Biochemist: An arginine juts from the helical site on this target, an ArsR family transcriptional regulator from Betaproteobacteria, and a nanobody sits over it.

The target is: MHTNLPSHATDAAQVFERAAELFGLLSSPLRLRIVGELCRGELNVGQLQERIGATQSNMSQHLSVLYRAGVVARRRDGAQVHYRISHTGVSAICREVCIDIAIRDGLD

The starting nanobody is: EVQLQASGGGLVQAGGSLRLSCAASRSLLSFILMGWYRQAPGKQRELVASITKYGSTFYPDSVKGRFAISRDNAENTVYLQMNSLKPEDTAVYYCNTANKDAKEFWGQGTQVTVSS

Numbering along each chain sequentially, with no antibody scheme, how do they meet?

Structural biologist: The complexes are models, and every binding outcome is a prediction drawn from them, not a measurement. That arginine is target R68. The binder surrounds it with L33, L47 and S50, hydrogen bonds from S50, N96 and the M34 backbone, and a salt bridge from E104. To one side, CDR2 meets target E17 and E21; to another, CDR3 reaches target R31, Q61 and H62.

Biochemist: The first round makes F58M in the binder's CDR2. What happens?

Structural biologist: It is predicted to bind more tightly, and becomes the incumbent, the design to beat. The phenylalanine rests against target Y67, while methionine reaches both Y67 and R68. A flexible, nonpolar chain may simply settle well into this spot.

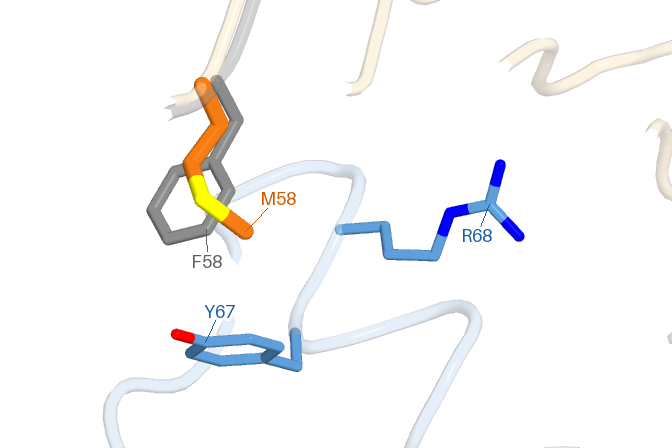
F58M beside target Y67 and R68, with the old side chain gray, the new one orange and target residues blue. Dashes in these pictures mark polar contacts in a single prediction; the text goes by what most predictions agree on, which may be fewer bonds.

Biochemist: What about G35P/Y54P?

Structural biologist: A large predicted loss. Binder G35 in CDR1 only grazes target R68, while Y54 in CDR2 lies against E17 and E21 and bonds to E21 through its backbone. The variant cannot be placed reliably. Proline restricts the backbone and lacks an amide hydrogen, so either edit could be disruptive.

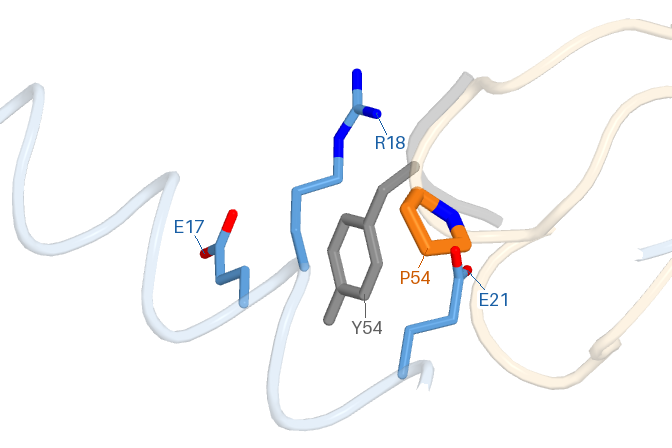
Y54P laid onto the earlier design's pose, near target E17, R18 and E21.

Biochemist: And A102Q, in CDR3?

Structural biologist: That is predicted to be severely damaging. The alanine nestles against target Q61 and H62, and with glutamine no dependable binding mode emerges. I infer that there is too little room for a longer, polar side chain.

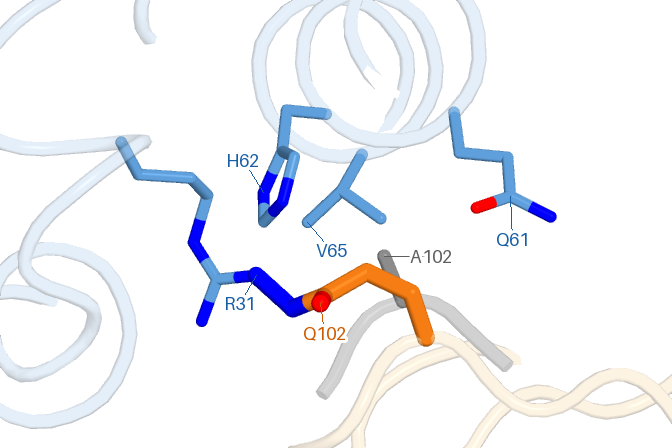
A102Q with target R31, Q61, H62 and V65.

Biochemist: How does S50G fare in CDR2?

Structural biologist: It is predicted to bind far more weakly. The serine both touches target R68 and hydrogen bonds to it, and the glycine variant has no convincing placement. Losing the hydroxyl probably removes an anchor for the arginine, and glycine may also loosen the strand.

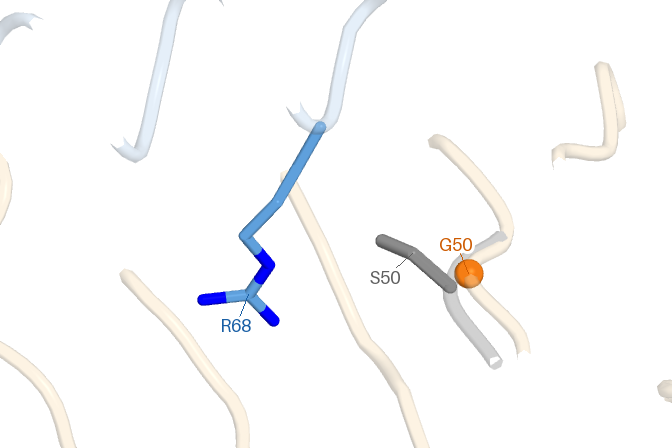
S50G next to target R68.

Biochemist: What comes of T52I/Y54N, both in CDR2?

Structural biologist: The pair gives a large predicted loss. Binder T52 hydrogen bonds to target E21 and touches E21 and A69; isoleucine keeps only A69. N54 lies against R18 and E21, without the tyrosine's E17 contact or backbone bond. Leaving the E21 carboxylate short of partners is a plausible cause, though the two edits cannot be separated.

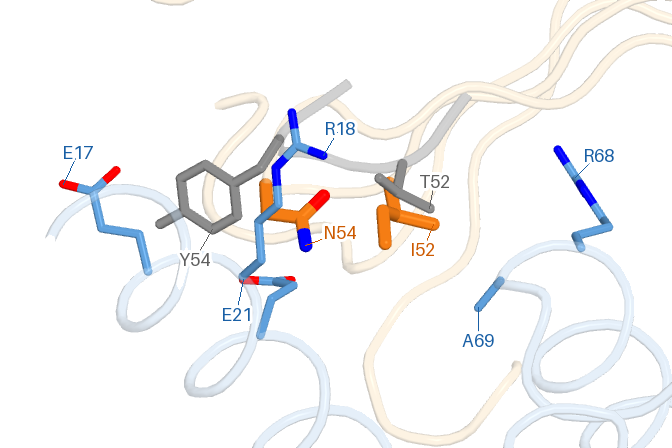
T52I and Y54N among target E17, R18, E21, R68 and A69.

Biochemist: Then L33E/S50P?

Structural biologist: Predicted to be heavily damaging, with no trustworthy arrangement of the complex. Binder L33, in CDR1, covers target V65 and R68, so glutamate puts a charge where a greasy side chain sat. Proline also removes the S50 hydroxyl that bonds to R68. Either might suffice.

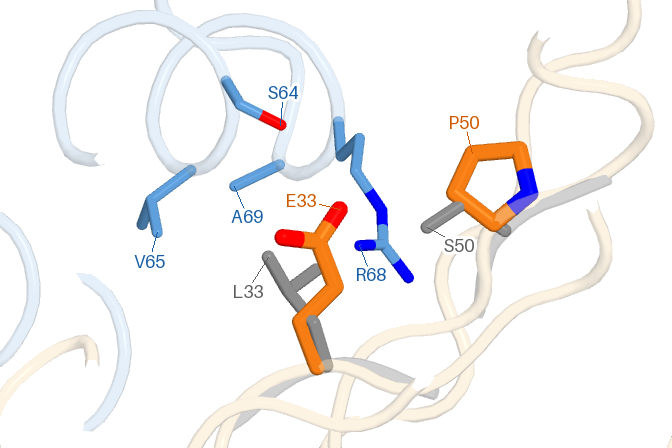
L33E and S50P laid onto the earlier design's pose, with target S64, V65, R68 and A69.

Biochemist: And S50W alone?

Structural biologist: Binding is predicted to be much weaker, and the model finds no clear way to dock it. Tryptophan swaps the small hydroxyl beside target R68 for a bulky ring that probably cannot fit. Taken with glycine, this suggests that both the size and the bonding of serine matter.

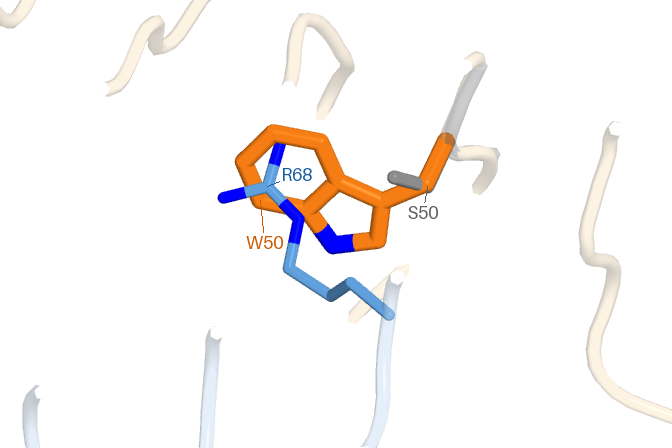
S50W laid onto the earlier design's pose, beside target R68.

Biochemist: What does M58S do?

Structural biologist: It brings a large predicted loss. Methionine spans target Y67 and R68, whereas serine leaves Y67 and scarcely reaches R68. The binder's E104 salt bridge to R68 also goes. The position seems to need enough nonpolar bulk to cover the tyrosine.

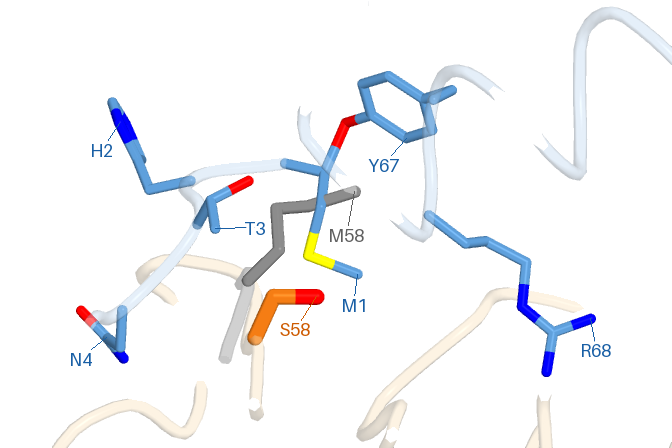
M58S with nearby target residues, including Y67 and R68.

Biochemist: How about A98V/K100N in CDR3?

Structural biologist: That is predicted to be advantageous, and becomes the incumbent. Binder A98 has no consistent target contact, and valine just brushes V65 and R68. K100 bonds to target R31 through its backbone; asparagine keeps that and adds side-chain hydrogen bonds to S27 and R31. A neutral amide plausibly suits the arginine's neighborhood better than another positive charge, but valine may share the credit. The E104 salt bridge disappears here too, so it seems dispensable.

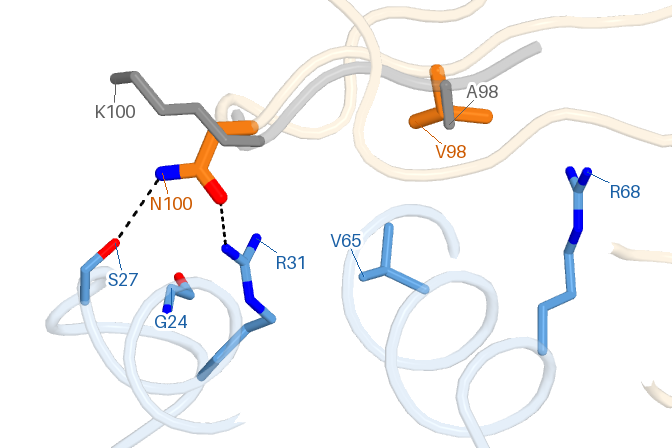
A98V and K100N with target G24, S27, R31, V65 and R68.

Biochemist: What follows from L33V/N96Y?

Structural biologist: The variant is predicted to bind far more weakly. Shortening binder L33 gives up target V65 and A69, leaving only R68. In CDR3, Y96 leans on R68 where asparagine hydrogen bonded to it. The surroundings shift as well: binder L47 leaves R68, Y37 moves against it, S50 bonds to its backbone instead, and Y54 picks up target A20. I suspect the arginine's pocket is distorted, by either edit or both.

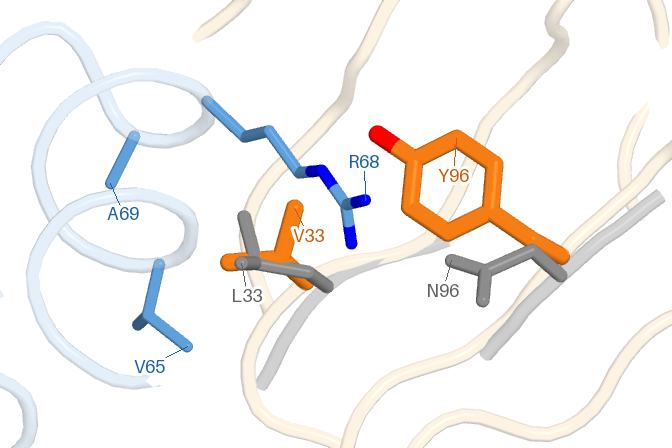
L33V and N96Y around target V65, R68 and A69.

Biochemist: And Y54S/N96E?

Structural biologist: A predicted gain, so this pair joins the incumbent. At binder position 96, the hydrogen bond to target R68 becomes a salt bridge. S54 trades the tyrosine's E17 contact for R18, keeps the backbone bond to E21 and adds a side-chain hydrogen bond to it. Each edit gives a charged target residue a suitable partner, and either could drive the gain.

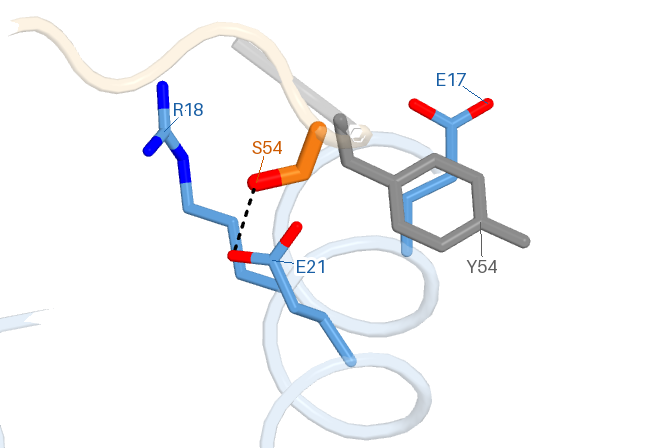
Y54S facing target E17, R18 and E21.

Biochemist: What about L33M?

Structural biologist: It is predicted to be tolerated, with no real change, so leucine stays. Methionine covers the same target V65 and R68, and a backbone hydrogen bond from binder M34 to R68 appears without evident benefit. The two nonpolar chains seem to do the same job.

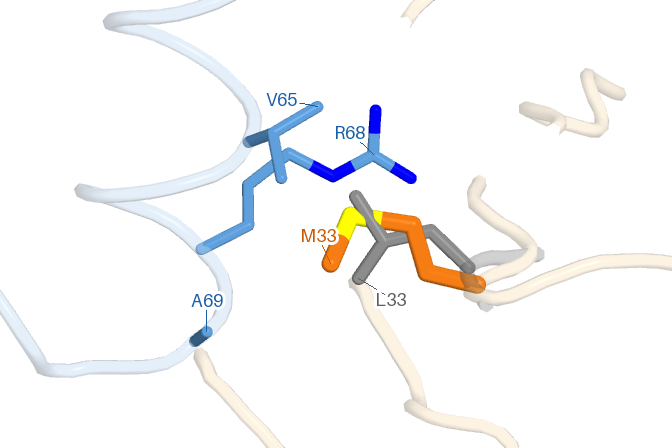
L33M against target V65, R68 and A69.

Biochemist: How does S54T/E96K turn out?

Structural biologist: It is predicted to be severely damaging, and no reliable complex emerges. Lysine replaces the binder's salt bridge to target R68 with a like charge, which makes repulsion the natural suspect. Threonine keeps a hydroxyl, but its extra methyl could crowd target R18 or E21, so I cannot clear it.

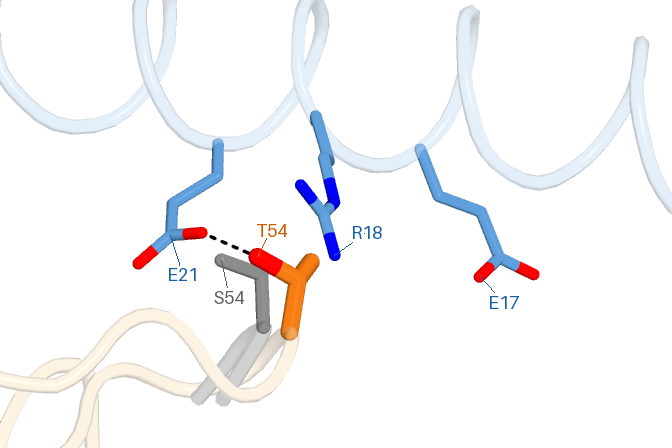
S54T near target E17, R18 and E21.

Biochemist: And K53R/M58W in CDR2?

Structural biologist: Predicted binding is about the same, and the incumbent stands. Binder position 53 bonds to target E21 through its backbone, which arginine preserves. W58 keeps target Y67 but loses R68. That hints that covering Y67 matters more than reaching R68, although these contacts don't explain why tryptophan holds up here when phenylalanine trails methionine.

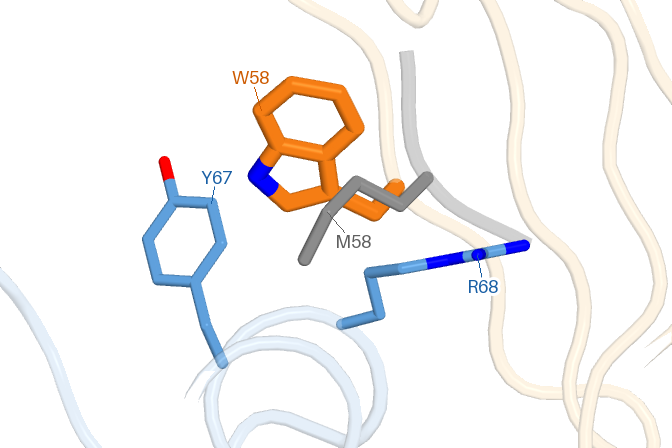
M58W beside target Y67 and R68.

Biochemist: What happens with S56A/D101E?

Structural biologist: The pair is predicted to be tolerated, without displacing the incumbent. Binder position 56 in CDR2 only skims target R18, and 101 in CDR3 only skims H62, both before and after. Conservative edits at the rim probably have little to disturb.

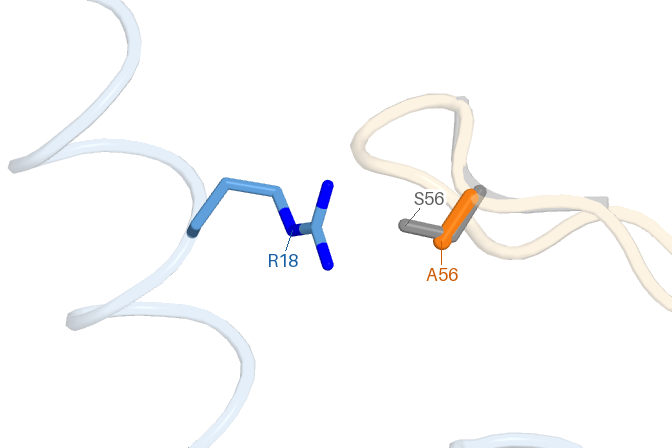
S56A near target R18.

Biochemist: And T52N/D101Q?

Structural biologist: That is a predicted loss. N52 still hydrogen bonds to target E21 but no longer touches A69, and binder S54 stops resting against R18 and E21. Q101 sheds a negative charge and makes only glancing contact with target R31 and H62. A looser CDR2 fit could explain it, though the charge change may contribute.

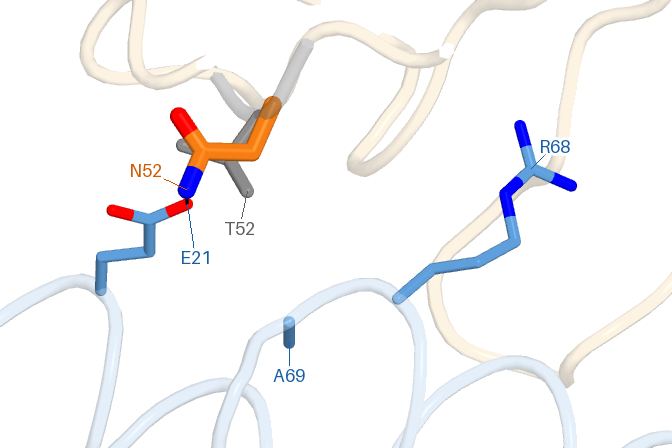
T52N with target E21, R68 and A69.

Biochemist: What of L33I/A102V?

Structural biologist: It is predicted to bind more weakly. I33 retains target V65 and R68, and V102 retains Q61 and H62 while adding V65, so the contacts alone don't account for it. Both new side chains branch close to the backbone, and one or both may fit awkwardly.

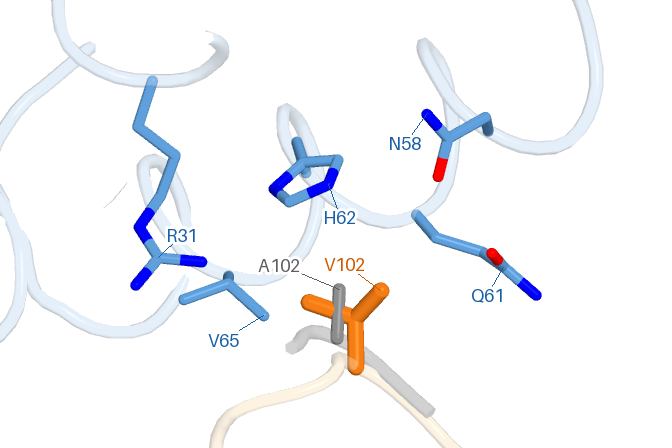
A102V among target R31, N58, Q61, H62 and V65.

Biochemist: And I32R/G35H, both in CDR1?

Structural biologist: A large predicted loss, with no credible placement on the target. Arginine puts a long, charged chain where binder I32 meets target V65. Histidine adds a ring where G35 lies at the edge of R68. Either mismatched polarity or crowding could be responsible.

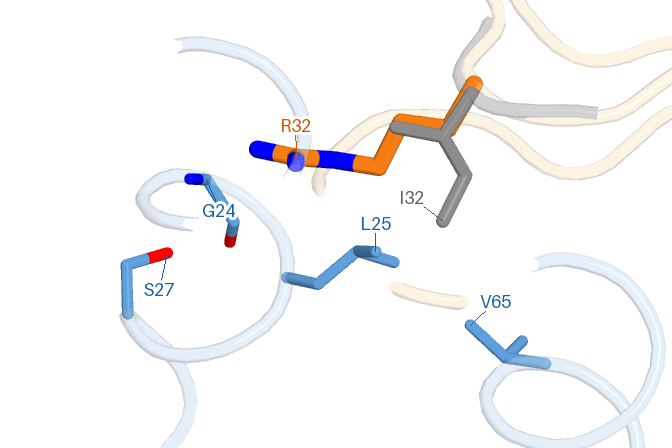
I32R laid onto the earlier design's pose, near target G24, L25, S27 and V65.

Biochemist: Which design is best overall?

Structural biologist: The one carrying Y54S/F58M/N96E/A98V/K100N. It is predicted to bind much more tightly than the start, though confidence in its modeled interface is only moderate.

Its sequence is: EVQLQASGGGLVQAGGSLRLSCAASRSLLSFILMGWYRQAPGKQRELVASITKSGSTMYPDSVKGRFAISRDNAENTVYLQMNSLKPEDTAVYYCETVNNDAKEFWGQGTQVTVSS

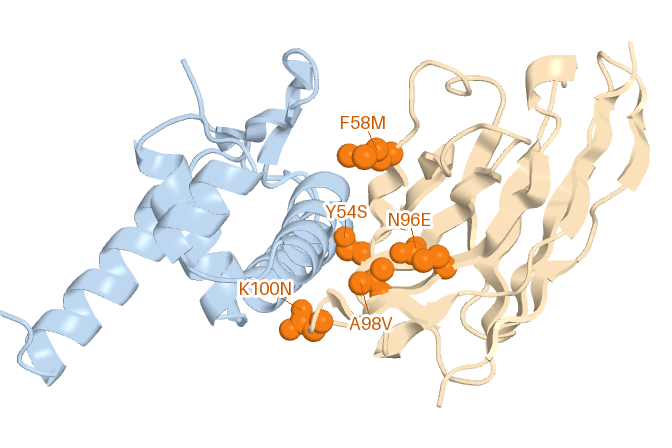
The final complex, with the target pale blue, the binder pale orange and side chains that differ from the start as orange spheres.

Biochemist: So what does this target want from a binder?

Structural biologist: Chiefly, the predictions favor a close-fitting pocket for target R68: an acid at binder position 96, a small hydroxyl at 50, and a hydrogen bond from framework Y37, with L47 alongside. Around that, they favor nonpolar cover, with I32 and leucine or methionine at 33 over target V65, and a sizable side chain such as methionine at 58 over Y67.

On the flanks, they favor compact hydrogen-bonding residues. Binder T52, S54 and the backbone of 53 hold target E21, and N100 engages S27 and R31. Alanine at 102 suits the space by target Q61 and H62, while 53, 56 and 101 appear to accept conservative edits.

The predictions disfavor glycine or bulk at 50, serine at 58 and a larger side chain at 102. From paired edits, where blame is less certain, they also argue against a positive charge at 96, charges over target V65, prolines in the binding surface, replacing G35 or T52, and valine or isoleucine at 33.